The starting design was a nanobody modelled against an RNA-binding protein from Hyphomicrobiales, with its CDR1 and CDR3 loops resting on the target's strands and adjoining loops.

Target sequence: MGNERQRIDKWLWHARIVRTRSDAARLVEAGHTRVNGQRVTAPGHALRLGDVVTVALDRSVRVIEVAGFCERRGSPRDAVVTYRSLEPGA

Starting nanobody: EVQLVESGGGVVQPGGSLRLSCAASGFTFRYFDMAWYRQAAGIERELIASIEVDGSTNYVDSVKGRFTISRDNSENTMYLQMNSLRAEDTGLYYCARINFLTDKPDYWGQGTLVTVSS

A model of the two together, with the target as the first chain:
């Protein structure tokens, strides 16, 4: 079991929750994210597997669990395995 | 869809008690701050109590010591225990989900009527 951590700004970008890394950093700095219920404003905040990220986006609030980390921003298929949405499905 | 359904309103004499419930569905309740608002006739809805994700509570002065907000995340339900009710407490009571970015409601319930009269 290795230590698997990733900065929240990088993770949001890798998970394709936010389109660019710069936008991810700005979103975090502006107070649009909570981790495990606590507001986070440091873009370098380190996430761990199982953390729950709440993101206030322009038209929605998403609640997503960290399920994995990638070394680089990959395909949408790579991104989808890095998180699990906790929102009730249709 | 996000739904908030209030219950527990009714007619009560001054000095009496009521317990309101807000059943939440359509979202991950435990990760949202929640609040109770009330609306008396001819007045805008006013915040009366709020409860944060971590259980921290806030009250307006007019209800402090008489009302207690609480939440049960396993039941997706928020409560308002109202004691020592006064005629001034009469109104529609609304459950609200709070957008943590704006600290303002983004979803409301339908309201439950509380009438305090002799």
């Amino acid at each position: 079991m290795g230590n698997e951590r990733q900065r929240i700004d990088k993770w949001l970008w890798h998970a394709r929750i936010v389109r660019t890394r710069s936008d991810a950093a700005r979103l975090v700095e502006a107070g649009h994210t909570r981790v495990n219920g606590q507001r986070v404003t440091a873009p370098g905040h380190a996430l761990r597997l199982g953390d729950v990220v709440t993101v206030a986006l322009d038209r929605s609030v998403r609640v997503i669990e960290v399920a994995g980390f990638c070394e680089r921003r990959g395909s949408p298929r790579d991104a989808v395995v890095t998180y699990r949405s906790l929102e009730p499905g249709a | 869809e996000v739904q908030l359904v209030e219950s527990g309103g009714g007619v009560v004499q001054p000095g009496g008690s009521l317990r309101l419930s807000c059943a939440a569905s359509g979202f991950t309740f435990r990760y949202f701050d929640m609040a109770w608002y009330r609306q008396a006739a001819g007045i805008e809805r006013e915040l009366i109590a709020s409860i944060e994700v971590d259980g921290s509570t806030n009250y307006v002065d007019s209800v402090k010591g008489r009302f207690t907000i609480s939440r049960d995340n396993s039941e997706n339900t928020m409560y308002l225990q109202m004691n020592s009710l006064r005629a001034e407490d009469t109104g529609l009571y609304y459950c609200a989900r709070i957008n943590f970015l704006t600290d303002k409601p983004d979803y409301w319930g339908q309201g439950t009527l509380v009438t305090v009269s002799s």

All structures and binding changes were computed, and none was measured experimentally. Numbering is sequential along each chain, and residues belong to the binder unless assigned to the target.

In CDR1, Thr28, Tyr31 and Phe32 covered a hydrophobic patch formed by target Val52, Val61, Val63 and Leu86, while Asp33 made a salt bridge with target Arg34. In CDR3, Phe100 lay against target His32, Thr33, Arg34, Arg39, Thr54 and Ala56, with Leu101 alongside. Each variant was made from the best design so far, called the parent sequence.

The first variant combined G26N and F100Y. Gly26 in CDR1 had grazed target Glu87 and Pro88, and Phe100 had supplemented its packing with a backbone hydrogen bond to target Arg39. Under these swaps, predicted affinity fell sharply. No reliable pose emerged, so neither swap could be singled out.

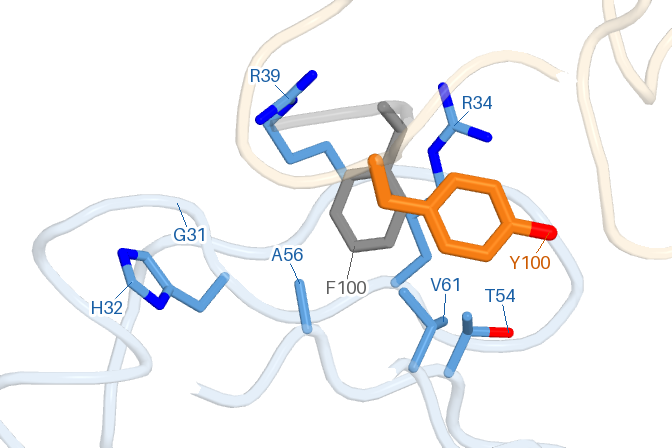
F100Y overlaid on the parent pose, with the old side chain gray, the new one orange and target residues, including His32, Arg34 and Thr54, blue. The close-ups each come from a single predicted structure, whose polar contacts are dashed; some don't hold up in repeat predictions, and the text doesn't count them.

T28I and L101V came next. Thr28 had touched target Val63 and Leu86 and hydrogen-bonded to target Glu87, while Leu101 had met target His32 and Ala56. Against the parent sequence, the pair won on predicted binding by a wide margin and was carried forward. Ile28 lay against target Leu86, Glu87 and Pro88, Val101 kept the leucine's partners, and Val53 gained contact with target Gly37. Added nonpolar packing may have outweighed the lost hydrogen bond, although neither swap was tested alone.

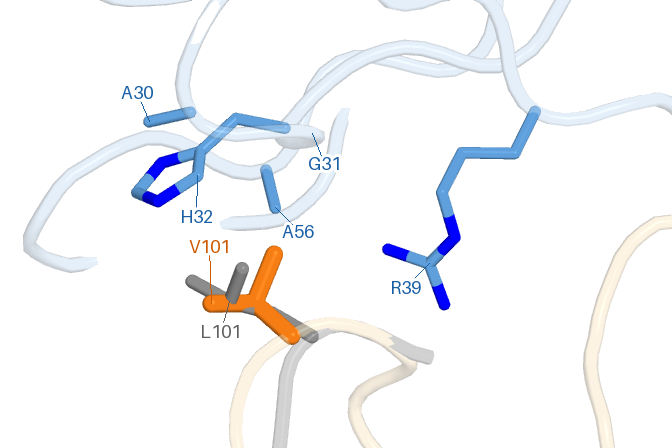
L101V beside target His32 and Ala56.

N99H altered a CDR3 asparagine that had only brushed target Ala56 and Val61. With this swap, binding was predicted to be better, and it joined the parent sequence. His99 and Phe100 both settled against target Val61, while Val53 lost its packing with target Gly37, as did Val101 with target Ala56. The imidazole ring probably covered the valine better than the small amide had.

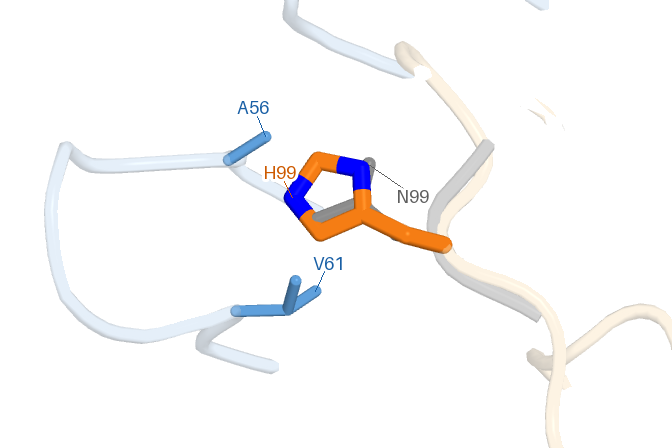
N99H with target Ala56 and Val61.

V53A shortened a CDR2 side chain lying just within reach of target Arg34 and Gly37. Introduced into the parent sequence, it produced a loss in predicted binding. Ala53 kept only a glancing contact with target Arg34, suggesting that valine's bulk was useful even at the rim.

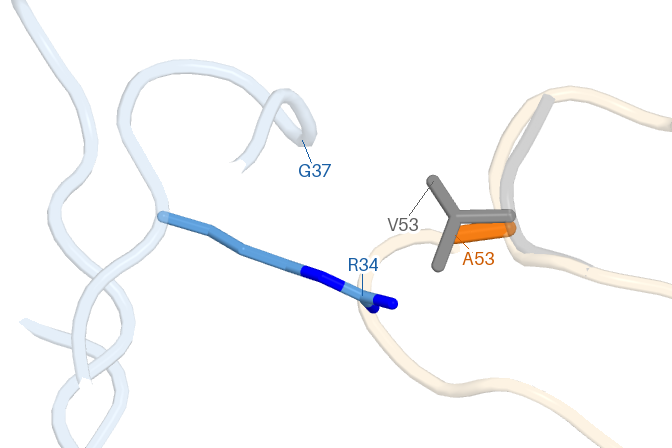
V53A near target Arg34 and Gly37.

I28L and F100L were made together. Ile28 had contacted target Val63, Leu86 and Glu87, and Phe100 had spanned target His32 to Arg34, Thr54 to Ala56, and Val61. Under these swaps, modelled affinity dropped steeply. Leu28 traded target Glu87 for Pro88, Leu100 lost target Thr33, Thr54 and Val55, and His99 left target Val61. Leucine seemed unable to cover the strands as a flat ring did, though I28L may also have contributed.

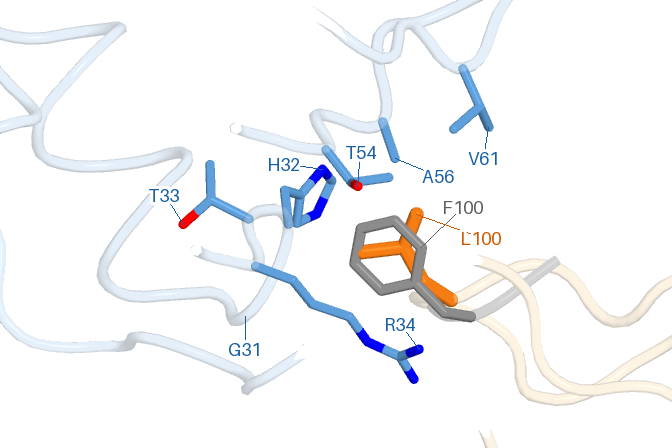
F100L among target His32, Arg34, Ala56 and Val61.

D33Y and F100D replaced the salt-bridge partner of target Arg34 and the ring packed beside that arginine. Against the parent sequence, the variant lost heavily on predicted binding. It could not be placed with confidence. Removing an ion pair and putting a charge on a largely nonpolar contact were both plausible causes.

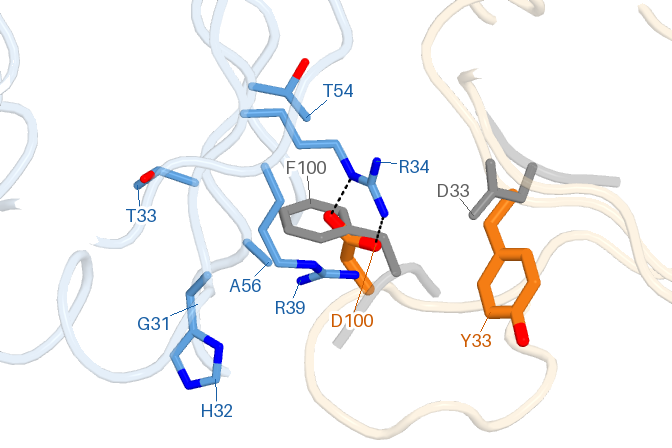
F100D and D33Y with target His32, Arg34 and Arg39.

G26A and F100H changed the glycine skirting target Pro88 and the ring lying across the strands. With both made, binding was expected to be much poorer. The pose was uncertain, but histidine may have been too small and polar to stand in for phenylalanine.

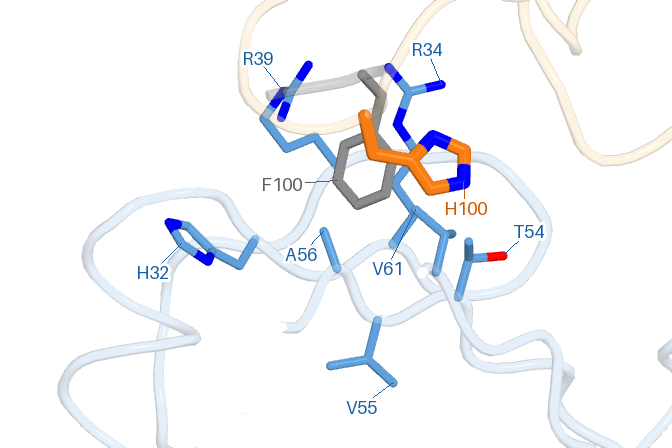
F100H near target His32, Arg34 and Thr54.

I28N and F100W exchanged the isoleucine beside target Leu86 and the phenylalanine over target Thr54. Introduced into the parent sequence, they produced a large loss in computed binding. No dependable pose was found. Asparagine may have given up nonpolar packing, or the indole may have been too bulky.

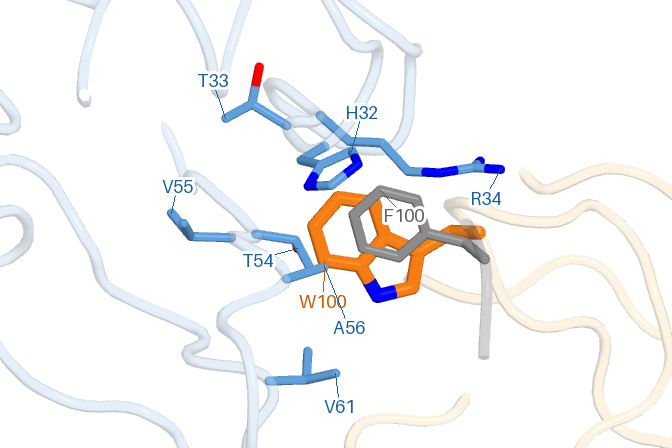
F100W with target His32, Arg34, Thr54 and Ala56.

G26N was then paired with F100L, again altering the light touch on target Pro88 and the broad strand contact. Under this pair, predicted affinity went down. Asn26 remained peripheral, and Leu100 again missed target Thr33, Thr54 and Val55. His99 lost target Val61, although Val53 regained target Gly37. The repeated pattern pointed to leucine's poorer coverage, and the milder decline hinted that I28L had carried its own cost.

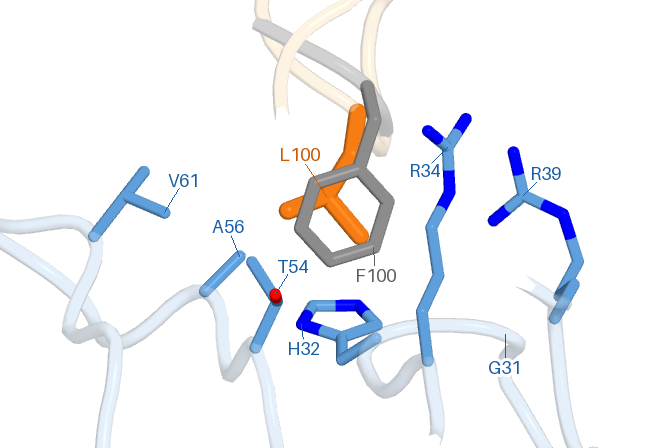
F100L beside target His32, Arg34 and Val61.

I28R and F100M put flexible chains in place of the isoleucine by target Leu86 and Glu87 and the ring on the strands. Against the parent sequence, this variant lost badly on modelled binding. Arg28 touched target Val63 and Leu86 but formed no salt bridge with target Glu87. Met100 missed target Val55 and Val61, and His99 also lost the latter, so thinner packing was a likely cause.

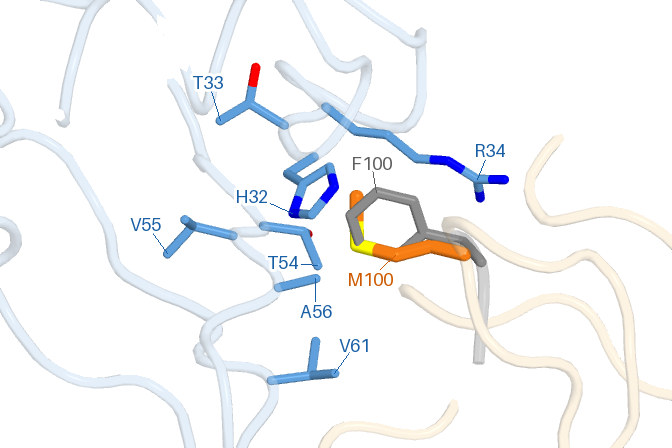
F100M among target His32, Thr33, Arg34 and Thr54.

N58K in CDR2 and K104E in CDR3 changed residues with no persistent target contact. With both made, binding was predicted to be comparable, and the parent sequence was retained. Neither new side chain engaged the target, which probably explained the tolerance of altered charge.

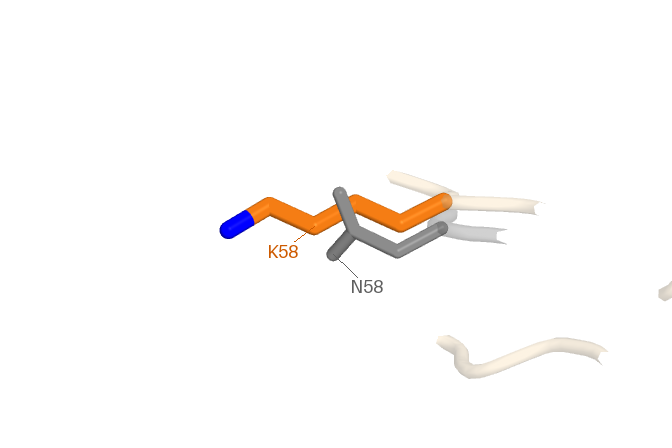
N58K, with no target residue near enough to be drawn.

V53Q replaced the valine bordering target Arg34 and Gly37. Introduced into the parent sequence, it produced a loss in expected binding. Gln53 lay against target Gly37 and hydrogen-bonded to its backbone, so the contacts did not explain the result. Ordering and desolvating a flexible amide may have cost more than the bond returned.

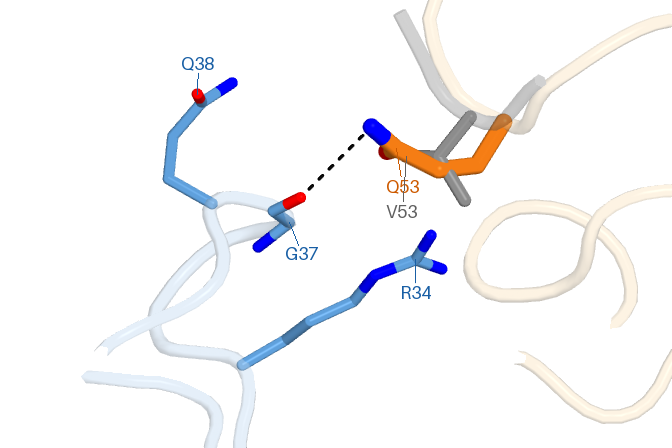
V53Q with target Arg34, Gly37 and Gln38.

F32Y was combined with N58K. Phe32 had rested on target Val61 and Val63, whereas Asn58 had no steady partner. Under these swaps, predicted affinity went up, and both entered the parent sequence. Tyr32 kept both valines and hydrogen-bonded to target Glu87, with which Ile28 gained a backbone hydrogen bond. Val53 returned to target Gly37, while Phe100 lost target Val61. Because Lys58 remained unengaged and had appeared in a neutral variant, the new hydroxyl was the likelier contributor.

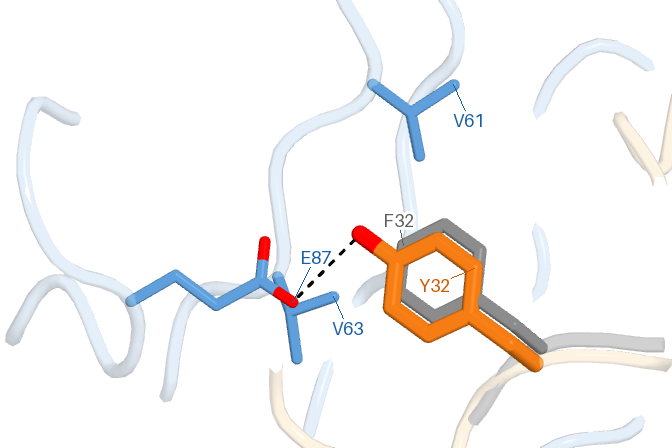
F32Y beside target Val61, Val63 and Glu87.

F27Y and Y31F added one hydroxyl to CDR1 and removed another. Phe27 had grazed target Glu87, and Tyr31 had covered target Val52 and Val63. Against the parent sequence, the pair lost by a wide margin on computed binding. Without a trustworthy pose, the responsible swap remained unclear.

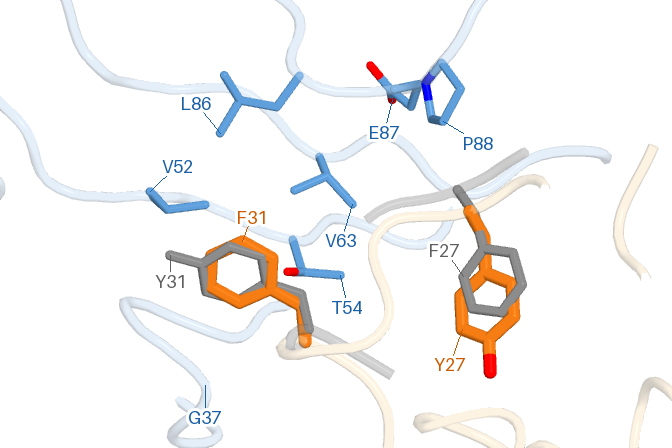
Y31F and F27Y with target Val52, Val63 and Glu87.

F100M was next made alone, replacing the ring that spanned target His32 to Arg34 and Thr54 to Ala56. With this swap, binding was predicted to be far poorer. No convincing pose remained. The result isolated position 100 and suggested that hydrophobicity was insufficient without the ring's shape.

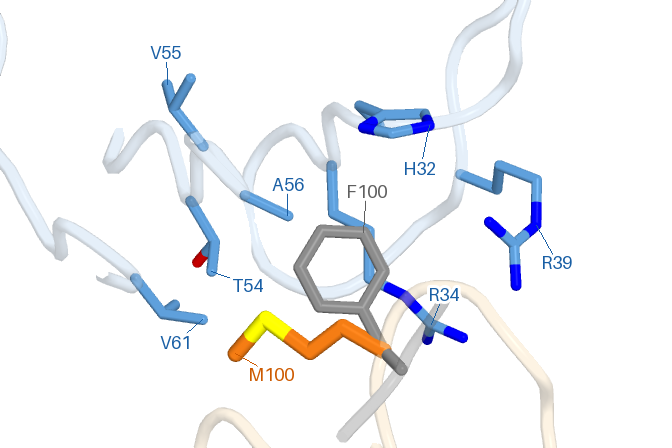
F100M near target His32, Arg34 and Val55.

Y32V and V101E replaced the tyrosine bridging target Val61, Val63 and Glu87 and the valine against target His32. Introduced into the parent sequence, they produced a severe loss in modelled binding. The pose was unresolved. Valine could not have supplied the tyrosine's hydrogen bond, and glutamate may have been costly to bury.

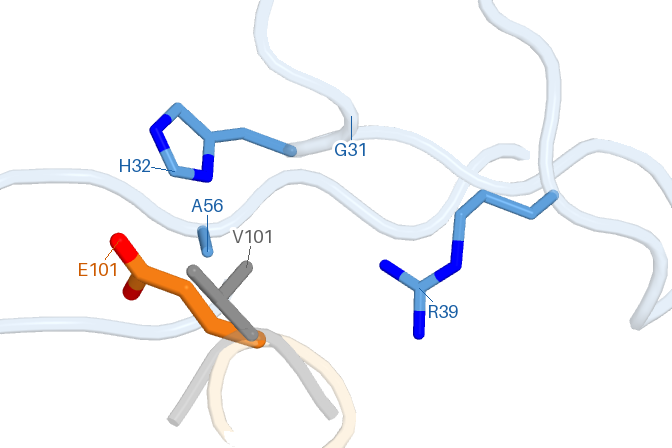
V101E beside target His32 and Arg39.

Y31W enlarged the ring resting on target Val52 and Val63. Under this swap, predicted affinity went down sharply. The binder had no reliable placement, perhaps because the indole did not fit or because the tyrosine hydroxyl was needed.

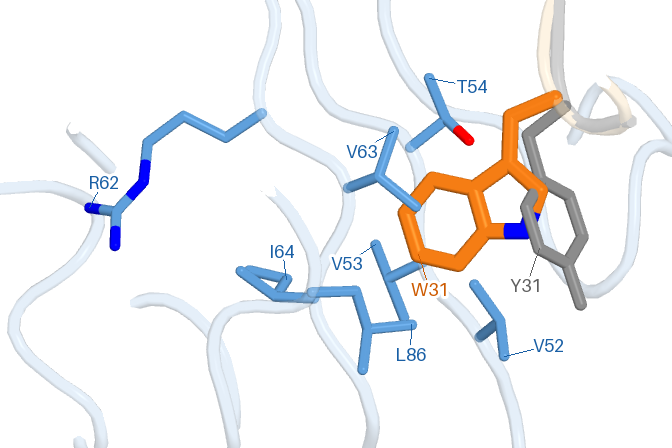
Y31W overlaid on the parent pose near target Val52, Val63 and Leu86.

Y32F and V101Y altered the tyrosine bonded to target Glu87 and the valine touching target His32. Against the parent sequence, they lost heavily on predicted binding. Phe32 kept target Val61 and Val63, but the hydrogen bonds from positions 32 and 28 to target Glu87 disappeared. Tyr101 packed against target His32 and hydrogen-bonded to it, which apparently did not compensate, and its bulk may have added a penalty.

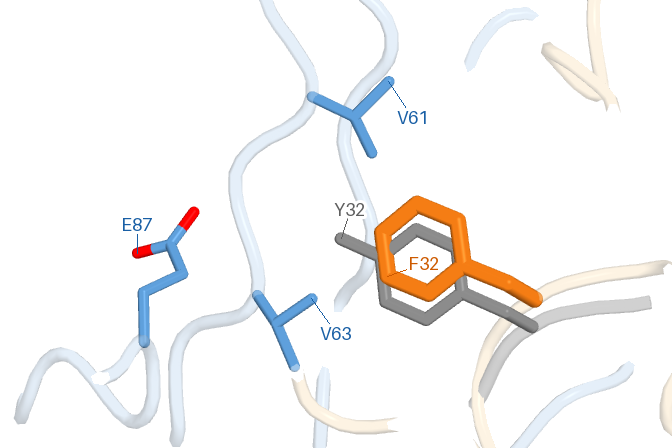
Y32F with target Val61, Val63 and Glu87.

The best design overall carried T28I, F32Y, N58K, N99H and L101V. Its interface was modelled with confidence, and it was predicted to bind far better than the starting nanobody.

Final nanobody: EVQLVESGGGVVQPGGSLRLSCAASGFIFRYYDMAWYRQAAGIERELIASIEVDGSTKYVDSVKGRFTISRDNSENTMYLQMNSLRAEDTGLYYCARIHFVTDKPDYWGQGTLVTVSS

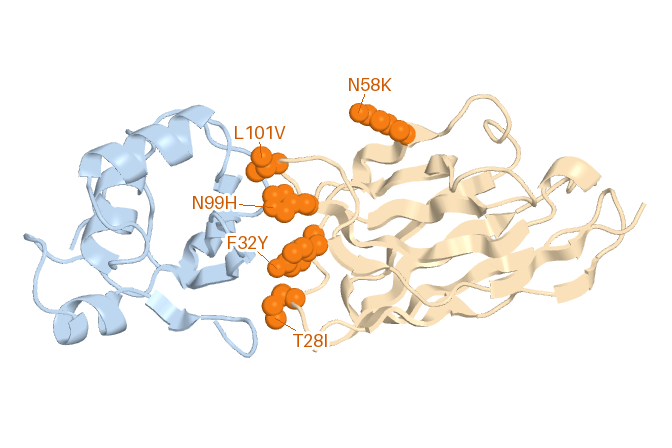
The whole final complex, with the target pale blue, the binder pale orange and side chains that differ from the start as orange spheres.

Taken together, the predictions favored closely fitted nonpolar side chains across the target's strands, flanked by polar contacts. In CDR3 they preferred phenylalanine at 100, covering target His32 to Arg34 and Thr54 to Ala56, with histidine at 99 against target Val61 and a compact valine at 101 against target His32. In CDR1 they favored Ile28 beside target Leu86, Tyr31 over target Val52 and Val63, and Tyr32 reaching from the valine patch to target Glu87, with Asp33 retained opposite target Arg34. Support for positions 28, 32, 33 and 101 came only from paired swaps. Near target Gly37, valine suited position 53 better than alanine or glutamine, while positions 58 and 104 tolerated a joint change of charge. The predictions argued against replacing Phe100 or Tyr31, even with other aromatics, against a charged or bulky residue at 101, and against giving up the hydrogen bonds to target Glu87.